# Shaping an antibody against a LacI family regulator

The target is a LacI family transcriptional regulator from Hoeflea, possibly just one domain of it. Its binding site combines helices, short strands and a loop, offering both greasy and charged side chains. The binder is an antibody Fv, numbered sequentially along each chain.

Target: MVSWLELLRAEVAKANVTQVADAIGYARTSVSLALNGKYCGSTDNLAAAVLRTYSDRVACPFLGSPLTRTDCEDYRRQAIPQSNAQALRHWRACRSCVHNLAGSPSAGGPKDA

Starting design: VH: QVQLVQSGAEVKKPGASVKVSCKASGYYFTDDAIHWVRQAPGQGLEWIGKIWPLFDETHFNQKFEDRATLTVDRSTSTVYMELSSLRSEDTAVYYCAKNQYLSLDYWGQGTTVTVSS VL: DIQMTQSPSSLSASVGDRVTITCRTSGNIDYGLAWYQQKPGKAPKLLIYNTDELADAVPSRFSGSGSGTDYTLTISSLQPEDFATYYCQHSDLYLWTFGGGTKVEIK

All structures and binding changes here are a model's predictions, not observations. Each variant is made from, and compared with, the best design so far, called the incumbent.

## Light-chain L93S

Light-chain L93, in CDR-L3, rests against target P61, F62 and A93. Is serine here a gain, a loss or neutral for binding?

Prediction: loss. The model cannot place the binder reliably. Serine is probably too small and polar to cover this hydrophobic patch.

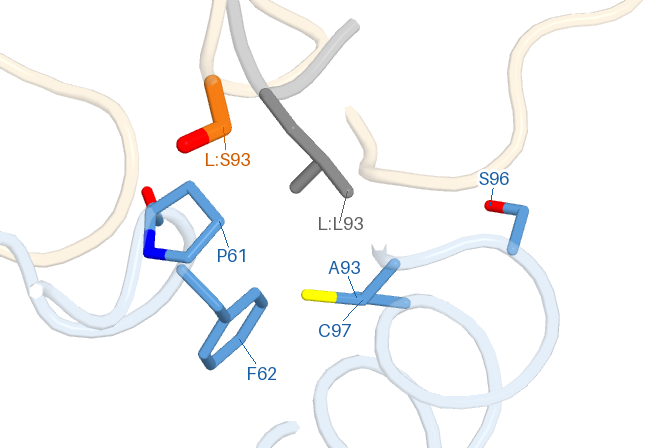
Light-chain L93S overlaid near target P61, F62 and A93, with the old side chain gray, the new one orange and the target blue. In every panel, a dashed line is a polar contact in that particular model; the text counts only contacts that most of the models share.

## Heavy-chain A33W

Heavy-chain A33, in CDR-H1, shares a backbone hydrogen bond with target G64. Would tryptophan tighten or loosen the grip?

Prediction: loosen it. No dependable pose emerges. Backbones this close probably leave little room for an indole ring.

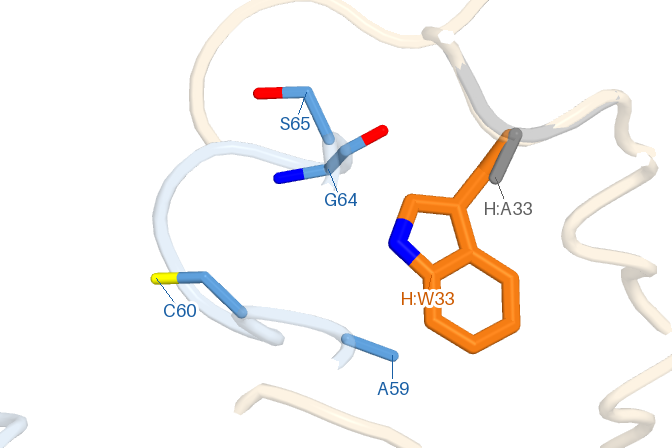
Heavy-chain A33W overlaid near target A59, C60, G64 and S65.

## Light-chain N50Q

Light-chain N50, in CDR-L2, lies against target R89, with a backbone hydrogen bond. What would you expect glutamine to do to binding?

Prediction: probably strengthen it, so this becomes the incumbent. Q50 keeps that bond and reaches target F62 and Q86. The pose shifts: heavy-chain W52 gains target C60, G64 and S65, while heavy-chain D31 loses its salt bridge to target K14. The benefit may lie in this reseating.

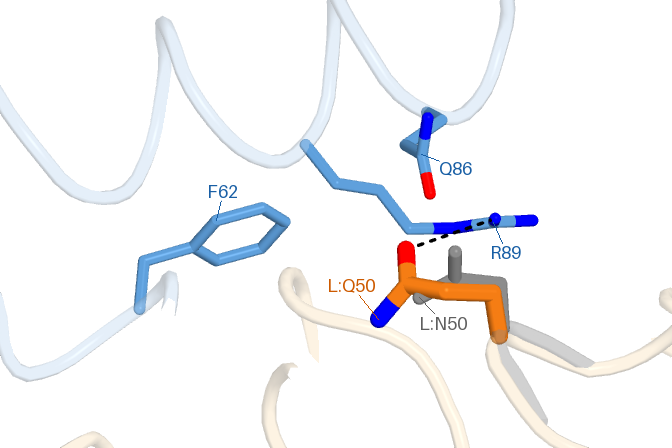
Light-chain N50Q with target F62, Q86 and R89.

## Heavy-chain D32H

In the incumbent, heavy-chain D32 hydrogen-bonds to target S65. Is histidine a gain, a loss or neutral?

Prediction: gain, and H32 is carried forward. It only grazes target G64 and S65, so the contacts do not explain the improvement.

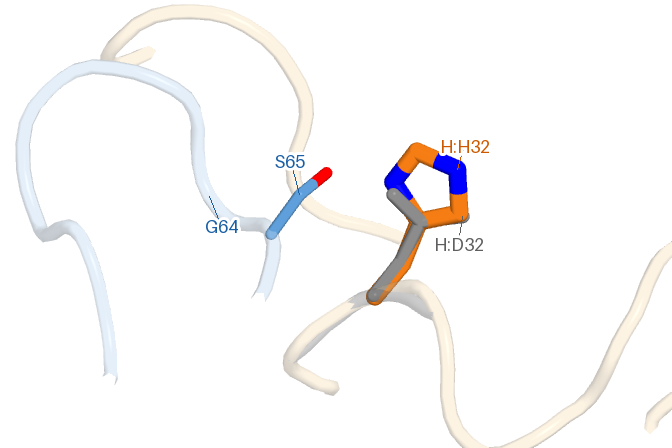
Heavy-chain D32H with target G64 and S65.

## Heavy-chain T30A, F55H, E57D and light-chain E53L

In CDR-H2, heavy-chain F55 nestles among target L51, R57, V58, A59 and P66, and heavy-chain E57 also touches L51. Heavy-chain T30 and light-chain E53 make only glancing contact. Would these mutations tighten or loosen the grip?

Prediction: loosen it greatly, leaving no reliable pose. Polar histidine in phenylalanine's greasy seat is a suspect, but no mutation is isolated.

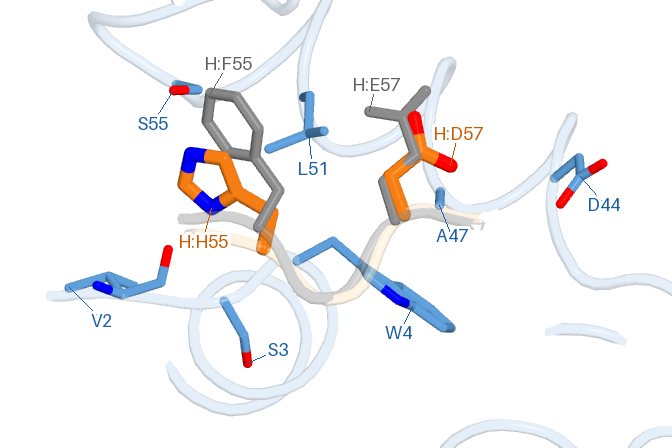
Heavy-chain F55H and E57D overlaid near target W4, D44, A47 and L51.

## Light-chain T51E and L93F

Light-chain T51 brushes target R89, while light-chain L93 contacts target P61, F62, A93 and C97. What should this pair do to binding?

Prediction: probably weaken it. E51 forms a salt bridge with target R89, but F93 loses target C97 and light-chain Y31 loses target R92. The rigid ring may fit less well than leucine, though either mutation could be responsible.

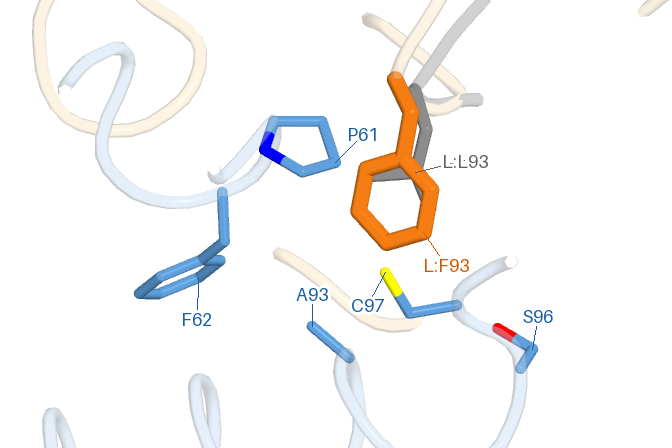
Light-chain L93F with target P61, F62, A93 and C97.

## Heavy-chain H32L and A33S

Heavy-chain H32 skims target G64 and S65, next to the backbone bond between heavy-chain A33 and G64. Gain, loss or neutral?

Prediction: a large loss, with no trustworthy pose. This closely fitted stretch may be sensitive to polarity as well as size, but the two effects cannot be separated.

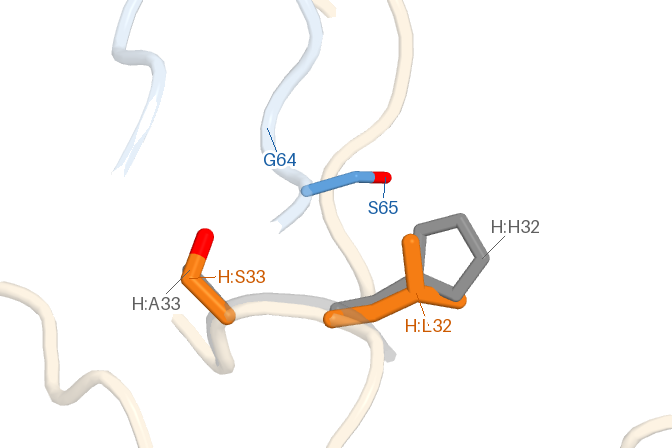
Heavy-chain H32L and A33S overlaid near target G64 and S65.

## Heavy-chain E57Y, Q100K, Y101I and L102I

Heavy-chain E57 touches target L51. In CDR-H3, Q100 grazes target L63, Y101 covers target F62, L63 and Q86, and L102 meets target F62. Would the grip tighten or loosen?

Prediction: tighten, and all four mutations join the incumbent. Heavy-chain Y57 spreads across target D44, A47, A48, L51 and A59. Both isoleucines keep their predecessors' packing but lose backbone hydrogen bonds, and heavy-chain K100 stays peripheral. Broader coverage by tyrosine is a plausible, unisolated cause.

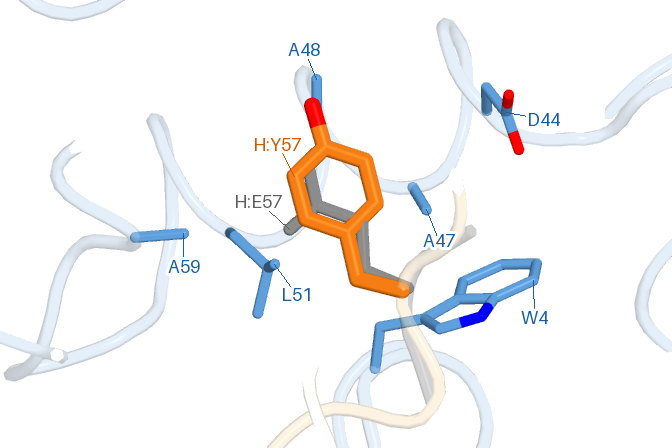
Heavy-chain E57Y with target D44, A47, A48, L51 and A59.

## Heavy-chain Y28T, W52F, Y57L and light-chain Q50N

Heavy-chain Y28 now has no steady contact, W52 covers target A59, C60 and G64 to P66, and Y57 spans its broad patch. Light-chain Q50 engages target Q86 and R89. What would you expect of these smaller residues?

Prediction: probably little change, so the incumbent stays. Heavy-chain F52 and L57 cover less, and light-chain N50 trades target R89 for a hydrogen bond to Q86. The lost contacts may be dispensable here, or the effects may cancel.

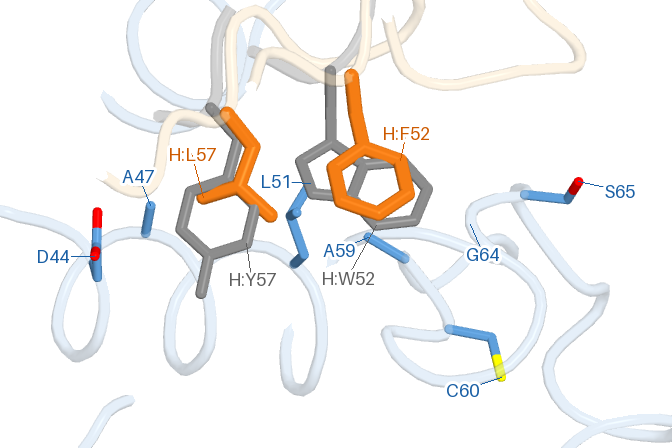
Heavy-chain W52F and Y57L with target A47, L51, A59, G64 and S65.

## Heavy-chain L54Y, Y57R and light-chain G32L, L93K

Heavy-chain L54 touches target M1, R57 and P66, and light-chain G32 brushes target R89. Heavy-chain Y57 and light-chain L93 cover largely nonpolar patches. Gain, loss or neutral?

Prediction: loss. Heavy-chain Y54 hydrogen-bonds to target R57, heavy-chain R57 pairs with target D44, and light-chain L32 reaches target F62. However, light-chain K93 abandons its patch for target V98. The new polar bonds may not repay the lost packing.

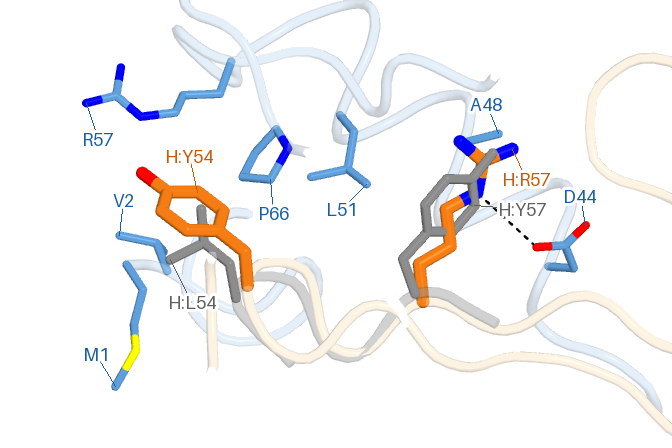
Heavy-chain Y57R and L54Y with target D44, A48, R57 and P66.

## Light-chain Y31F

Light-chain Y31, in CDR-L1, leans on target F62, R92 and A93. Would removing its hydroxyl tighten or loosen the grip?

Prediction: neither, likely, and tyrosine stays. Phenylalanine keeps the same neighbors, suggesting that the ring does the work.

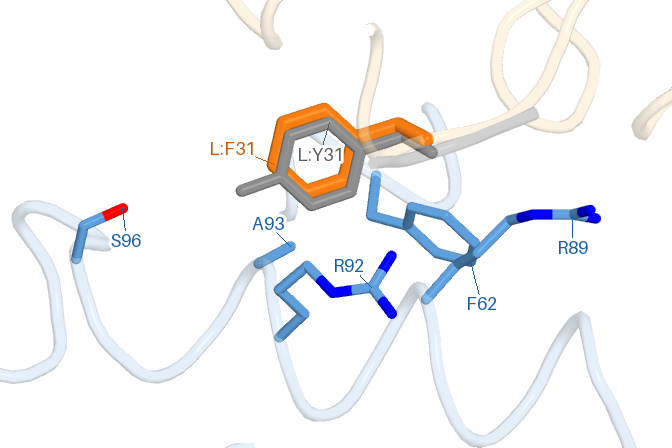
Light-chain Y31F with target F62, R92 and A93.

## Heavy-chain Y57R, I102V and light-chain G32T, Y94F

Heavy-chain Y57 covers the patch around target L51, and heavy-chain I102 meets target F62. Light-chain G32 and Y94 sit at the margins. What should happen to binding?

Prediction: probably a severe weakening. Heavy-chain R57 leaves the patch and merely brushes target D112 and A113, while the other three new residues all pack against the target. Losing tyrosine's coverage may contribute, though Y57R is never tested alone.

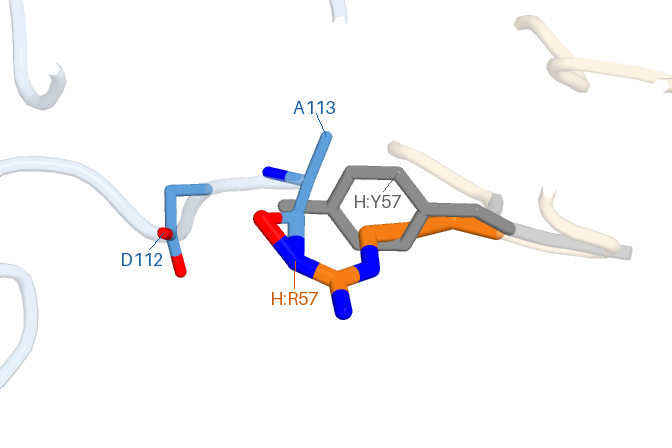
Heavy-chain Y57R with target D112 and A113.

## Heavy-chain D56W

Heavy-chain D56 touches target S3 and has a backbone hydrogen bond with target W4. Is tryptophan a gain, a loss or neutral?

Prediction: neutral, so it is not adopted. It keeps target S3 and drops the bond, and its bulk finds no new partner.

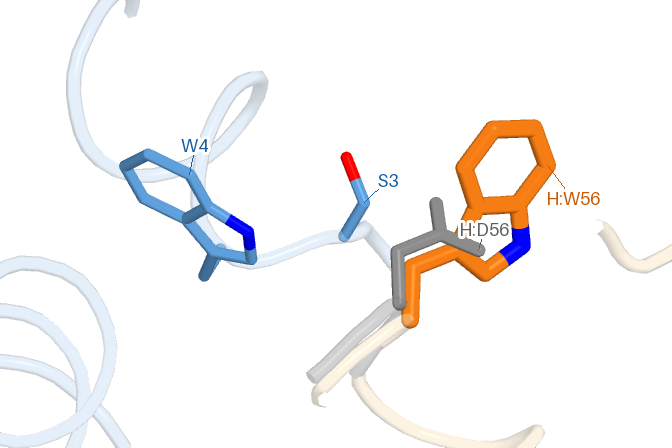
Heavy-chain D56W with target S3 and W4.

## Heavy-chain F55R

Heavy-chain F55 fills the patch formed by target L51, R57, V58, A59 and P66. Would arginine tighten or loosen the grip?

Prediction: loosen it drastically, with no credible pose. This lone mutation suggests that the seat needs a nonpolar occupant. A positive charge may also be repelled by target R57.

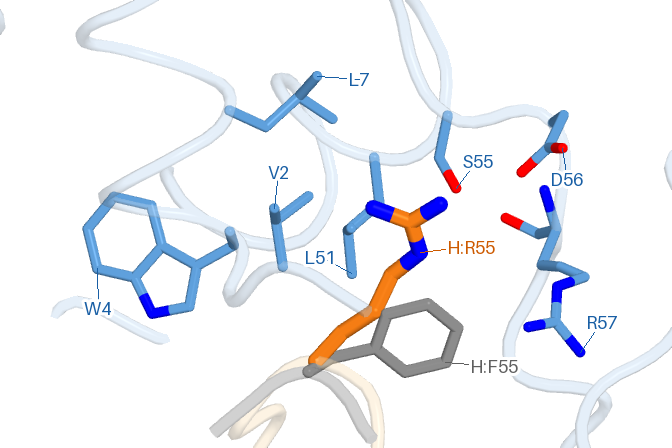
Heavy-chain F55R overlaid near target W4, L51 and R57.

## Heavy-chain I101L

Heavy-chain I101 lies against target F62, L63 and Q86. What would you expect from its isomer, leucine?

Prediction: probably nothing, and isoleucine remains. Leucine keeps those neighbors and restores a backbone hydrogen bond to target L63. Either greasy shape seems adequate.

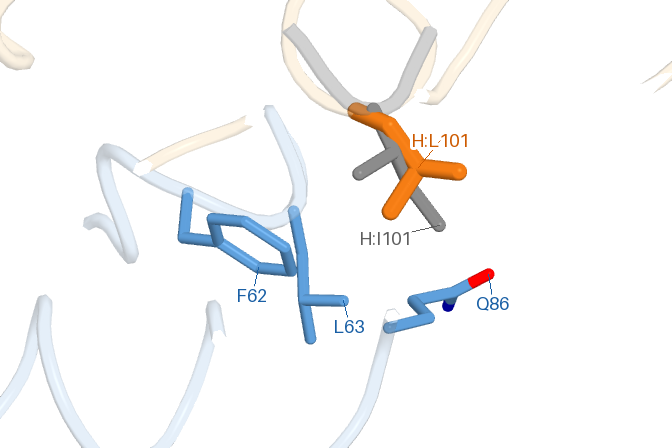
Heavy-chain I101L with target F62, L63 and Q86.

## Heavy-chain Y28T and D56L

Heavy-chain Y28 has no lasting contact, while heavy-chain D56 sits by target S3 and W4. Gain, loss or neutral?

Prediction: gain, and both mutations are kept. Heavy-chain T28 remains uninvolved, but L56 moves onto target N45 and A48. Heavy-chain L54 gains target L51, and heavy-chain F55 gains target R52. CDR-H2 appears to settle against this helix, at the cost of CDR-H1 hydrogen bonds to target S65.

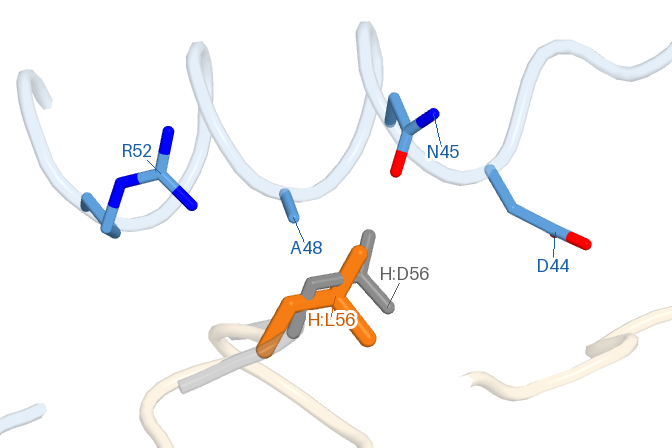
Heavy-chain D56L with target D44, N45, A48 and R52.

## Heavy-chain L56D

Heavy-chain L56 rests on target N45 and A48. With heavy-chain T28 retained, would restoring aspartate tighten or loosen the grip?

Prediction: loosen it. The contacts with target S3, W4 and S65 return, and those newly made along the helix vanish. This isolates leucine's contribution, which probably comes from a compact, nonpolar fit that neither aspartate nor tryptophan achieves.

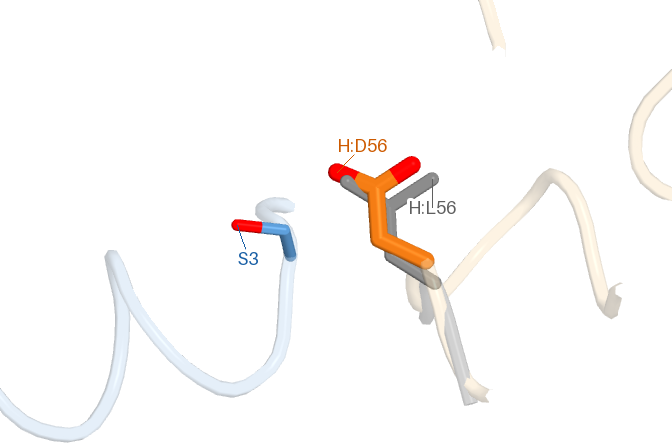
Heavy-chain L56D with target S3.

## Heavy-chain I101L and light-chain Y31K, G32D, T51S

Heavy-chain I101 touches target F62 and L63. Light-chain Y31 covers target F62, R92 and A93, light-chain G32 grazes target R89, and light-chain T51 now hydrogen-bonds to R89. What should these mutations do to binding?

Prediction: probably weaken it. Light-chain K31 brings positive charge close to target R89, S51 loses its bond, and D32 makes little contact. Heavy-chain I101L was neutral earlier, so the light-chain mutations are the likelier cause.

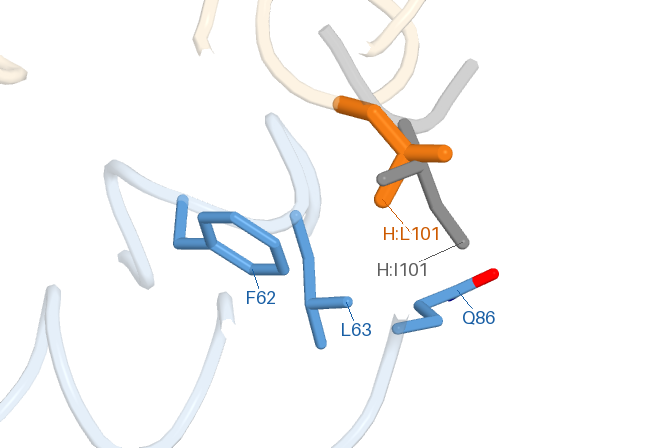
Heavy-chain I101L with target F62, L63 and Q86.

## The resulting design

The best design carries heavy-chain Y28T, D32H, D56L, E57Y, Q100K, Y101I and L102I, plus light-chain N50Q. Its interface is modelled confidently, and its predicted binding is far better than the starting design's.

Final design: VH: QVQLVQSGAEVKKPGASVKVSCKASGYTFTDHAIHWVRQAPGQGLEWIGKIWPLFLYTHFNQKFEDRATLTVDRSTSTVYMELSSLRSEDTAVYYCAKNKIISLDYWGQGTTVTVSS VL: DIQMTQSPSSLSASVGDRVTITCRTSGNIDYGLAWYQQKPGKAPKLLIYQTDELADAVPSRFSGSGSGTDYTLTISSLQPEDFATYYCQHSDLYLWTFGGGTKVEIK

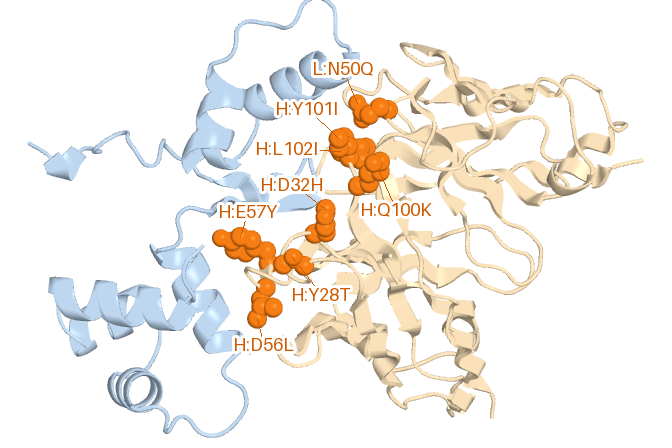
The final complex, with the target pale blue, the binder pale orange and the mutated side chains as orange spheres.

## What this target wants

The predictions favor nonpolar packing on two patches. Around target L51, V58, A59 and P66, they favor phenylalanine at heavy-chain 55, with leucine at 56 on the neighboring helix surface and an uncharged residue such as tyrosine at 57. Around target P61, F62, L63 and A93, they favor leucine at light-chain 93, an aromatic ring at light-chain 31, and branched hydrophobic residues at heavy-chain 101 and 102.

Between these patches, heavy-chain 33 does best as alanine, its backbone paired with target G64 and its side chain flanked by histidine at 32. Light-chain Q50 and T51 supply neutral hydrogen bonds to target R89.

The predictions discourage bulk at heavy-chain 33, polar or charged replacements at heavy-chain 55 and light-chain 93, and, more tentatively, positive charge at heavy-chain 57 or light-chain 31. An added salt bridge is no assurance of better predicted binding when it comes with lost packing.